Biochemist: The target is a DUF3630 domain-containing protein from Colwelliaceae: MTNVSKCQLTDDALVLINFNFNWHQDDIRDLATNVFSLLPEHRIIEHIVGADREYYRFKFLSEYLILHFESYSNSCWLEAEDQLENPALAIIATQLNNAIN

The starting binder is a nanobody, numbered sequentially along its chain: QVQLQESGGGLVQAGGSLRLSCAASGNISNIYAVGWYRQAPGKERELVASIFRNGNKKYADSVKGRFTISRDNAKNTVYLQMNSLKPEDTAVYYCAATDARRDSSTGIITPVTVYWGQGTQVTVSS

The two are predicted to dock like this:
Amino acid sequence: MTNVSKCQLTDDALVLINFNFNWHQDDIRDLATNVFSLLPEHRIIEHIVGADREYYRFKFLSEYLILHFESYSNSCWLEAEDQLENPALAIIATQLNNAIN
Amino acid sequence: QVQLQESGGGLVQAGGSLRLSCAASGNISNIYAVGWYRQAPGKERELVASIFRNGNKKYADSVKGRFTISRDNAKNTVYLQMNSLKPEDTAVYYCAATDARRDSSTGIITPVTVYWGQGTQVTVSS
């Protein structure tokens, strides 16, 4: 079962992720675990916790990507580390959307 | 629906060249991205090269300057020209196409599905 309710790739090379409930800062690790469980062959490189933001840097298809959470706005998004378009983003968005019931 | 068939793999000596072809059953000119990925035994699958609908291209650093991706819309085929091959290029090479729709009013691209080919073996001997 996934917490992801919606997943959208944008022209700005972002994957926007919505969850099926209103989440808070202390939910972030469980939400990240759920997202990563849907991505075969990922490797988490680092996890950084800030005041209002939290992110996971990870590899997928040998591409470096960042999964961001911002609890104030209840926002979650994915981007390539270099912030450029990357076909891994579309593959991730497809895999997350396939998991939505 | 899009089906992808790779061809052009084989055995080649280091320094040699191969051209891989990814033939599609279905129109790939409207596909968001078509790319080549490779996987060697015991290693994760990695992006090698991609061509986007707008014509932009992306290459892995390890192949930049040696590999060239191109698209022939008339033949519904994407090619990977591989020059100056090295033993570390040895892998099964996969073609993948991401079918996606763009909403022009929002700029949202909703991926519909990803199609993978069956793979073609490239072996580079020293």
């Amino acid at each position: 079962m996934t917490n992801v309710s919606k997943c959208q790739l944008t022209d700005d090379a972002l994957v926007l992720i919505n969850f099926n409930f209103n989440w808070h800062q202390d939910d972030i690790r469980d939400l990240a675990t759920n997202v990563f469980s849907l991505l075969p062959e990922h490797r988490i490189i680092e996890h950084i916790v800030g005041a209002d933001r939290e992110y996971y840097r990870f590899k997928f298809l040998s591409e470096y990507l960042i999964l961001h959470f911002e609890s104030y706005s209840n926002s979650c998004w994915l981007e390539a580390e270099d912030q450029l378009e990357n076909p891994a983003l579309a593959i991730i968005a497809t895999q997350l959307n396939n998991a939505i019931n | 629906q899009v089906q992808l068939q790779e061809s052009g793999g084989g055995l080649v000596q280091a320094g040699g060249s191969l051209r891989l072809s990814c033939a599609a059953s279905g129109n790939i000119s409207n596909i968001y991205a078509v790319g080549w990925y490779r996987q060697a035994p015991g290693k994760e699958r990695e992006l090698v090269a991609s061509i986007f609908r707008n014509g932009n291209k992306k290459y892995a650093d390890s192949v930049k300057g040696r590999f060239t991706i191109s698209r022939d819309n008339a033949k519904n085929t994407v090619y990977l020209q591989m020059n100056s091959l090295k033993p570390e290029d040895t892998a099964v090479y996969y073609c993948a196409a991401t079918d996606a729709r763009r909403d022009s009013s929002t700029g949202i691209i909703t991926p519909v599905t990803v199609y993978w080919g069956q793979g073609t073996q490239v072996t580079v001997s020293s």

All structures and binding outcomes here are computed predictions, not measurements.

The first design changes Pro111 to Phe in CDR3. Is it predicted to outperform the starting nanobody, our reference?

Structural biologist: No, it underperforms badly. Pro111 rests against the target's helical Ala93 and Thr94. With Phe there is no reliable model of the complex, so contacts cannot explain the drop.

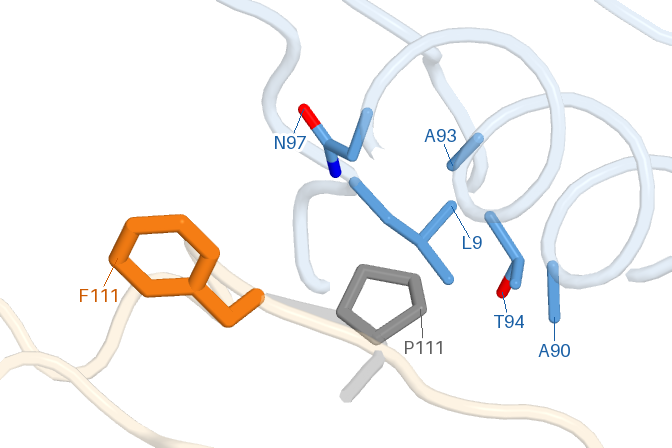
Pro111 to Phe near target Leu9, Ala93 and Thr94, with the old side chain gray, the new one orange and target residues blue. Throughout, dashed lines are the polar contacts of just the one model drawn; the description keeps to bonds found in a majority of the models.

Biochemist: Is modelled binding better with Ser50 to Asp and Phe52 to Trp in CDR2?

Structural biologist: No, much worse. Ser50 touches target Pro87, and Phe52 lies over target Glu85, Asn86 and Pro87. The variant has no dependable pose. Added charge or bulk could be responsible, but these edits cannot be separated.

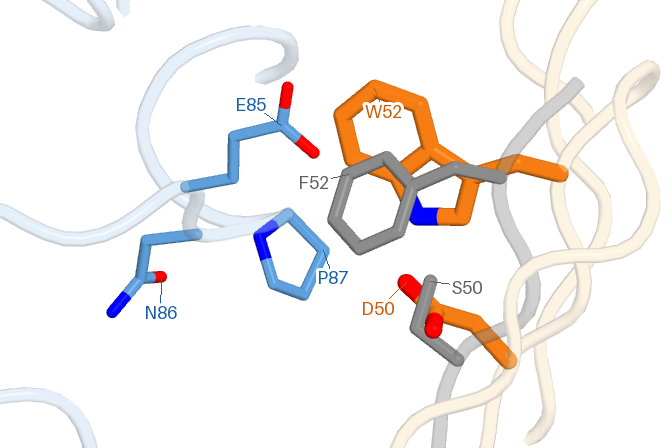
Ser50 to Asp and Phe52 to Trp beside target Glu85, Asn86 and Pro87.

Biochemist: Is a design with Ala33 to Val in CDR1 and Thr98 to Val in CDR3 expected to bind worse?

Structural biologist: No, better, and it becomes the reference. Ala33 has no consistent contact, whereas Val33 reaches target Pro87. Val98 keeps threonine's contact with target Ala90 while trading a hydroxyl for a methyl. Both plausibly suit this nonpolar patch, though neither earns the credit alone.

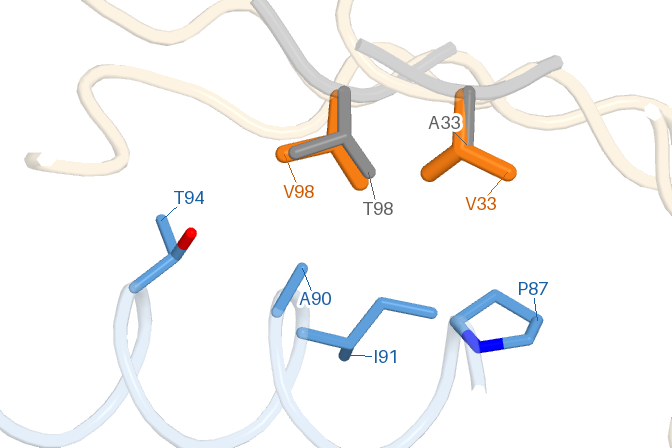
Ala33 to Val and Thr98 to Val near target Pro87 and Ala90.

Biochemist: Are Phe52 to Tyr and, in CDR3, Gly107 to Lys likely to hurt the interaction?

Structural biologist: Yes, the predicted loss is large. Tyr52 still covers target Glu85 and Pro87 and now hydrogen-bonds to the Asn86 backbone. Gly107 only grazes the target, while Lys107 packs against its Asp11 and forms a backbone hydrogen bond. However, binder Tyr37 loses target Ile91, and binder Lys58 stops packing against Asn86. The new bonds may come at the expense of fit elsewhere.

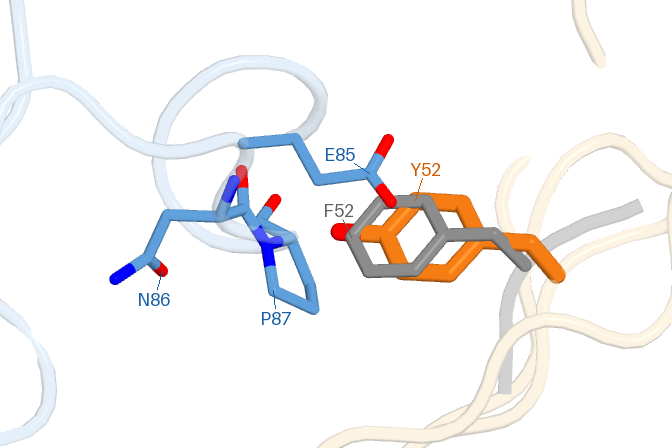
Phe52 to Tyr beside target Glu85, Asn86 and Pro87.

Biochemist: What is the predicted effect of Ile108 to Leu in CDR3?

Structural biologist: Improvement, so this is the new reference. Ile108 touches Gln8 on a target strand, while Leu108 spans Gln8 and Thr10. Binder Asp103 and Thr110 gain hydrogen bonds to Gln8, and Asp103 a salt bridge to target Lys6, although binder Arg102 loses its bridge to Asp11. Leucine branches farther from the backbone, which may help the loop settle.

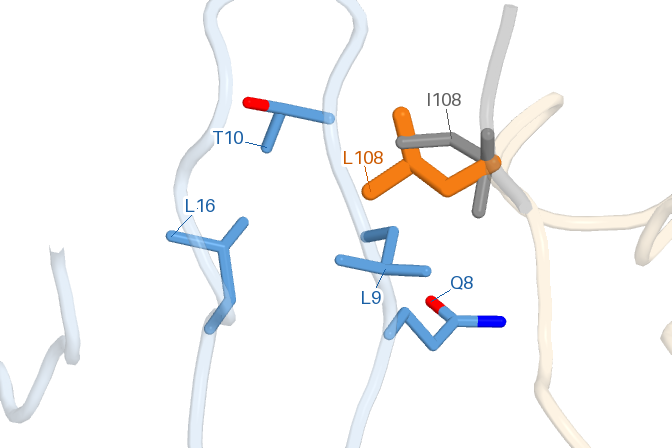
Ile108 to Leu against target Gln8, Leu9 and Thr10.

Biochemist: Do Lys57 to Ile in CDR2 and Pro111 to Phe together beat that reference in the predictions?

Structural biologist: They do, and both carry forward. Neither Lys57 nor Ile57 holds a target contact. Pro111 by now touches target Leu9, Ala93 and Thr94, with a backbone hydrogen bond to Asn97. Phe111 keeps all that and adds Ala90, apparently filling space between strand and helix. The Arg102 salt bridge returns and the Asp103 one goes. The same Phe edit fares badly in the starting nanobody, so context seems to matter, and Ile57 may contribute indirectly.

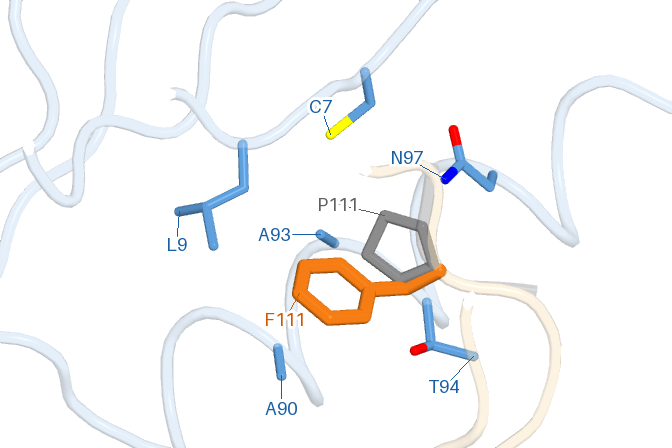
Pro111 to Phe among target Leu9, Ala90, Ala93, Thr94 and Asn97.

Biochemist: Does predicted binding improve with Arg102 to Leu and Leu108 to Asp, both in CDR3?

Structural biologist: No, it is far worse. Leu102 cannot replace arginine's salt bridge to target Asp11, and Asp108 merely brushes the strand where leucine packs. Binder Asp103 and Thr106 also let go of Gln8. The loop probably misses both charge pairing and nonpolar support.

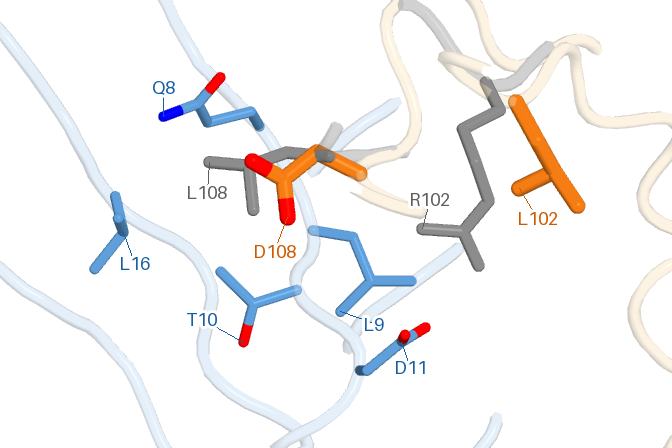
Arg102 to Leu and Leu108 to Asp near target Gln8, Thr10 and Asp11.

Biochemist: Is the model worse with Leu108 to Ile and Phe111 to Pro?

Structural biologist: Yes, it is worse. Ile108 keeps target Gln8 but loses Thr10, and Pro111 retains only Ala93 and Thr94. The Asp103 and Thr106 bonds to Gln8 disappear too. Ile57 is still present, so it cannot sustain the reference's performance without that pair.

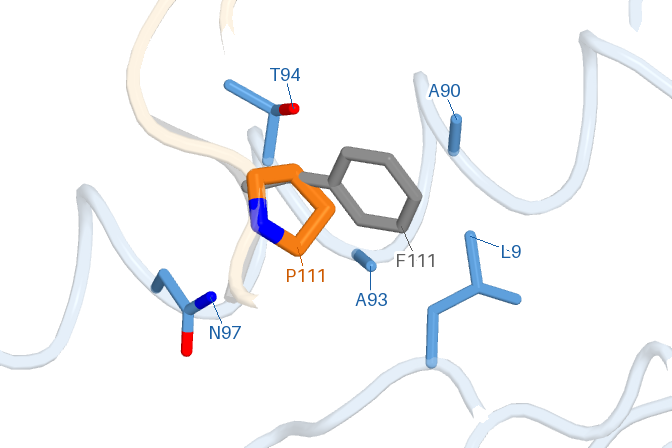
Phe111 to Pro near target Leu9, Ala90, Ala93 and Thr94.

Biochemist: Would Val98 to Ile be expected to weaken binding?

Structural biologist: Yes, greatly. Ile98 keeps target Ala90 and adds Ile91, and framework Glu44 gains a salt bridge to target Lys59. But framework Leu47 loses its backbone hydrogen bond to target Leu61, and binder Lys58 its salt bridge to Glu63. One extra carbon may be enough to shift the binder's seating.

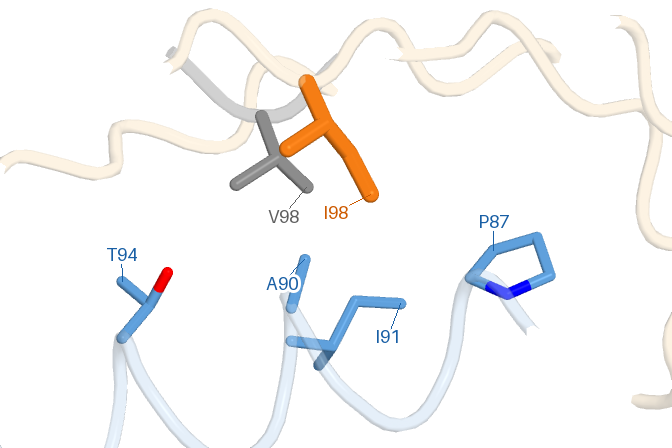
Val98 to Ile beside target Ala90 and Ile91.

Biochemist: Give me a verdict on the computed effect of Phe111 to Ile.

Structural biologist: Decline. Ile111 holds target Leu9 and Ala90 but loses Ala93, Thr94 and the bond to Asn97. A new hydrogen bond from binder Asn54 to target Glu85 does not compensate. Hydrophobicity alone seems insufficient, and the ring's reach probably matters.

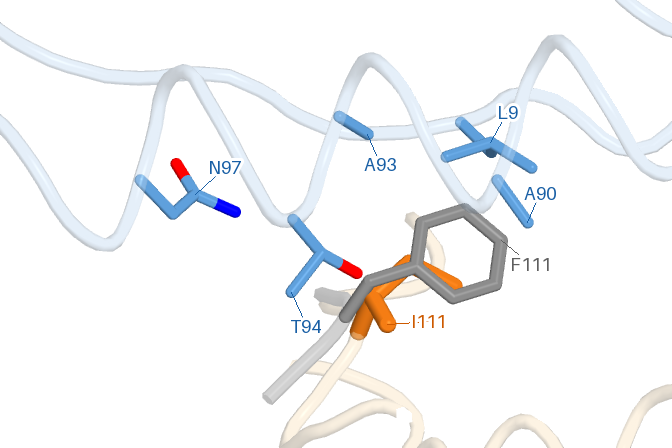
Phe111 to Ile between target Leu9 and the helix bearing Ala90, Ala93 and Thr94.

Biochemist: Is it fair to expect Thr113 to Asp and Val114 to Thr, in CDR3, to outperform the reference?

Structural biologist: No, they are on par, so the reference stays. Thr113 hardly meets the target, while Asp113 hydrogen-bonds to its Asn98. Thr114 exchanges valine's packing against target Ile91 and Thr94 for a hydrogen bond to Thr94. Phe111 loses Thr94, and Arg102 its salt bridge. Gains and losses appear to cancel.

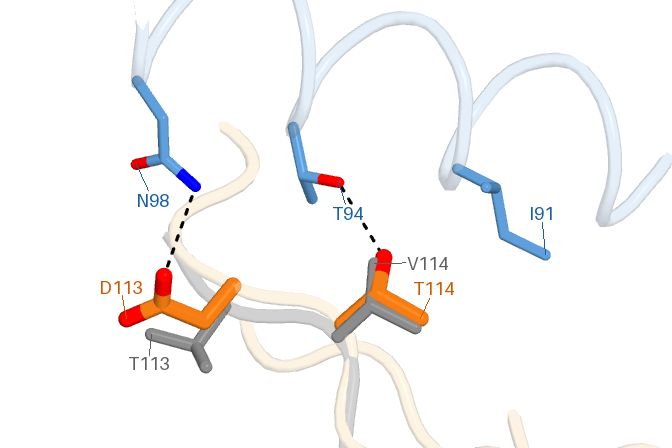
Thr113 to Asp and Val114 to Thr near target Ile91, Thr94 and Asn98.

Biochemist: Is binding predicted to be better with Ser50 to Asn and Leu108 to Ile?

Structural biologist: No, far worse, with no trustworthy pose. The reference has Ser50 against target Pro87 and Leu108 across Gln8 and Thr10. Isoleucine is already known to rank below leucine there, so Asn50's share is unclear.

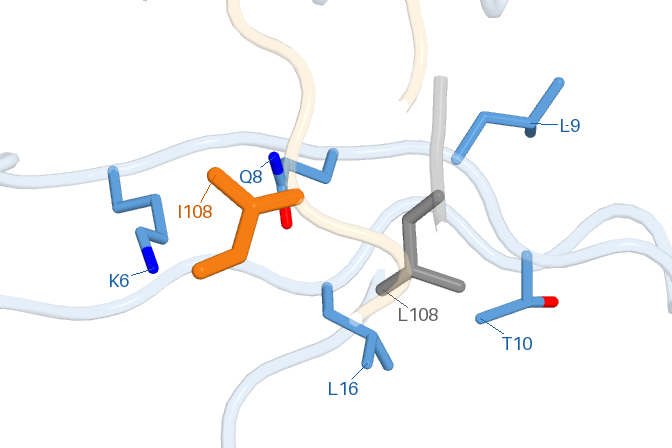
Leu108 to Ile near target Gln8 and Thr10, with the variant laid onto the reference pose.

Biochemist: Do Phe52 to His and Val114 to Tyr make a poorer predicted binder?

Structural biologist: Yes, much poorer. One puts a smaller, polar ring where Phe52 covers target Glu85 to Pro87. The other puts a bulky ring where Val114 meets target Ile91 and Thr94. The complex cannot be placed with confidence, so either could be the cause.

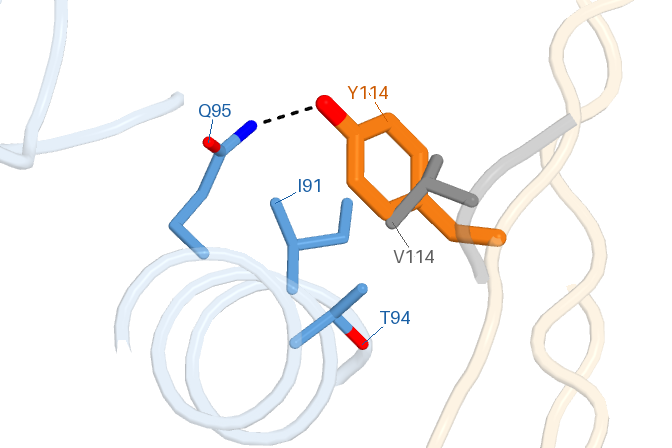
Val114 to Tyr near target Ile91, Thr94 and Gln95.

Biochemist: Is Leu108 to Val likely to harm the interaction?

Structural biologist: Yes, severely in the model. Val108 scarcely reaches target Gln8 and misses Thr10, and binder Asp103 and Thr106 lose their bonds to Gln8. This single edit suggests that leucine's length and shape support the surrounding polar contacts.

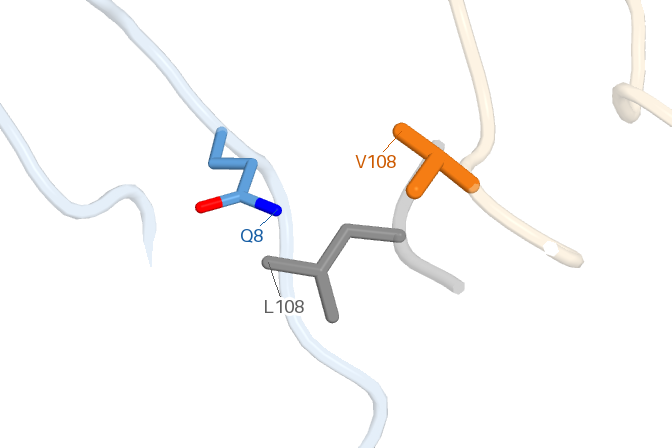
Leu108 to Val near target Gln8, with the old binder laid onto the new pose.

Biochemist: How would you sum up the prediction for Phe111 to Asp with Thr113 to Lys?

Structural biologist: A steep decline. Asp111 keeps none of phenylalanine's contacts, and Lys113 finds no steady partner. The binder gains contacts at target Asp11 and Glu85, but its Tyr32 leaves Ala90, and two bonds to Gln8 vanish. A carboxylate is probably ill suited to the largely nonpolar site around Phe111.

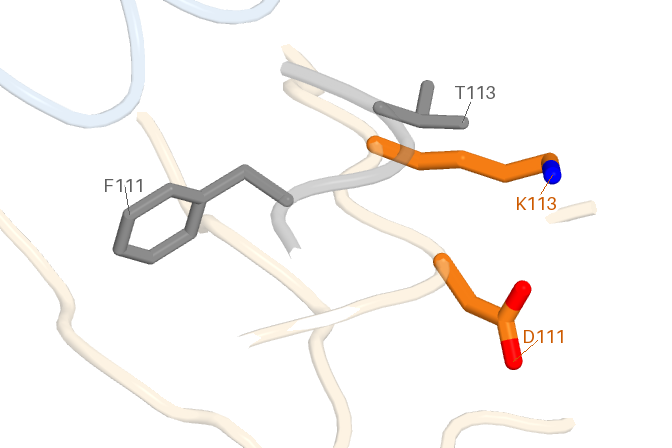
Phe111 to Asp and Thr113 to Lys, with the old binder laid onto the new pose and no target residue close enough to draw.

Biochemist: Does the design with Asp103 to His and Leu108 to Trp come out ahead computationally?

Structural biologist: No, far behind. His103 loses aspartate's hydrogen bond to target Gln8, and Trp108 touches Gln8 but not Thr10. Binder Thr106 and Thr110 lose their Gln8 bonds as well. Either replacement could be disturbing that network.

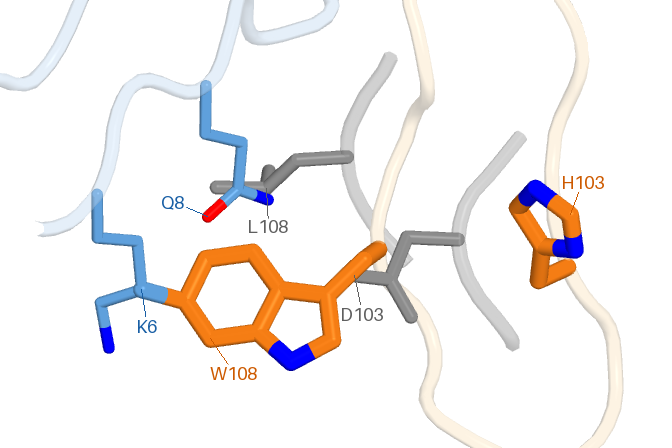
Asp103 to His and Leu108 to Trp near target Lys6 and Gln8, with the old binder laid onto the new pose.

Biochemist: Should we expect better binding from Ser50 to Pro and Phe111 to Tyr?

Structural biologist: No, much worse. Pro50 still touches target Pro87, as serine does, but Tyr111 holds none of phenylalanine's contacts. Binder Val98 loses Ala90, and Asp103 loses Gln8. The added hydroxyl may fit poorly, or proline may distort the binder's backbone.

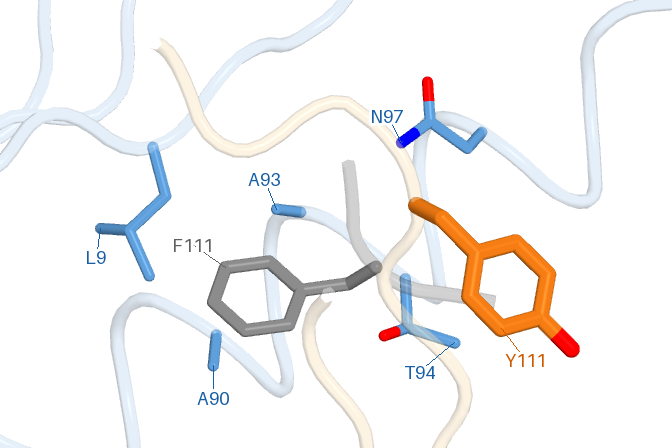
Phe111 to Tyr near target Leu9, Ala90, Ala93 and Thr94.

Biochemist: Is predicted binding worse with Tyr32 to Asn and Val33 to Met in CDR1?

Structural biologist: Yes, far worse. Tyr32 lies against target Leu9 and Ala90, and Val33 against Pro87. Shrinking one and lengthening the other could spoil that fit, but no credible pose emerges to show how.

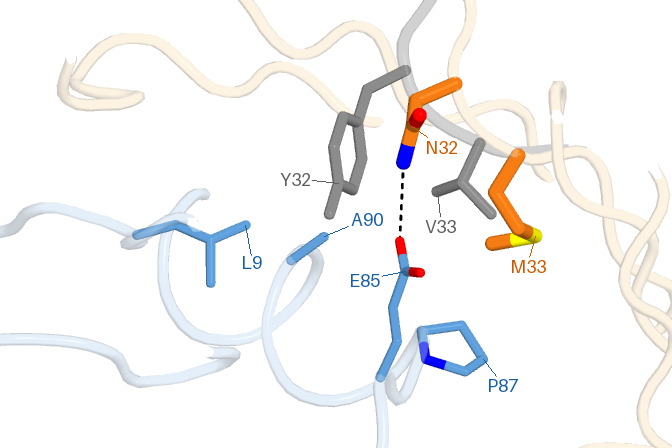
Tyr32 to Asn and Val33 to Met near target Leu9, Pro87 and Ala90.

Biochemist: Which design is best overall?

Structural biologist: The one carrying Ala33 to Val, Lys57 to Ile, Thr98 to Val, Ile108 to Leu and Pro111 to Phe. It has a confidently modelled interface and is predicted to bind far better than the start: QVQLQESGGGLVQAGGSLRLSCAASGNISNIYVVGWYRQAPGKERELVASIFRNGNIKYADSVKGRFTISRDNAKNTVYLQMNSLKPEDTAVYYCAAVDARRDSSTGLITFVTVYWGQGTQVTVSS

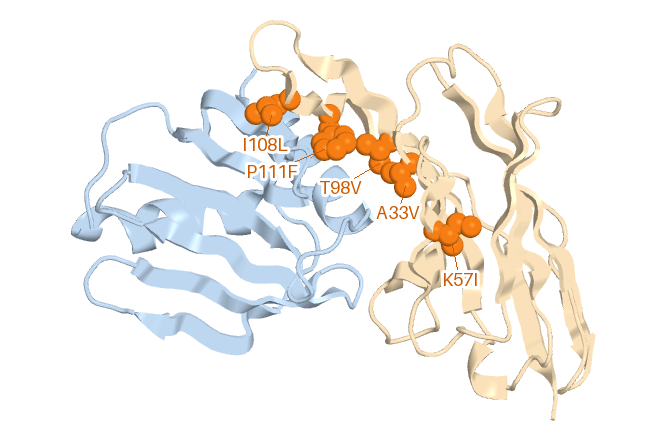
The final complex, with the target pale blue, the binder pale orange and side chains that differ from the start as orange spheres.

Biochemist: What does this target want from a binder?

Structural biologist: The predictions favor closely fitted nonpolar side chains along its helix from Pro87 to Thr94. In the binder, that means Val33 and Val98 against Pro87 and Ala90, with Tyr32 and, in this background, Phe111 reaching across to target Leu9.

Along the target's strand, they favor Leu108 over Gln8 and Thr10, with Asp103, Thr106 and Thr110 hydrogen-bonding to Gln8. Binder Ile109 pairs with the Leu9 backbone, and Arg102 with the charge of Asp11. On the other side, binder Leu47 bonds to the target's Leu61 backbone, and Lys58 forms salt bridges with Glu63 and Asp82. Small Ser50 and aromatic Phe52 are best kept, though their replacements appear only in paired edits.

The predictions argue against Ile at binder position 98 or 111, and against Ile or Val at 108. Designs with Asp at 108 or 111 also fare badly. Positions 113 and 114 tolerate a small polar pair without gain. A new contact is not worth pursuing if it displaces the packing and bonds already in place.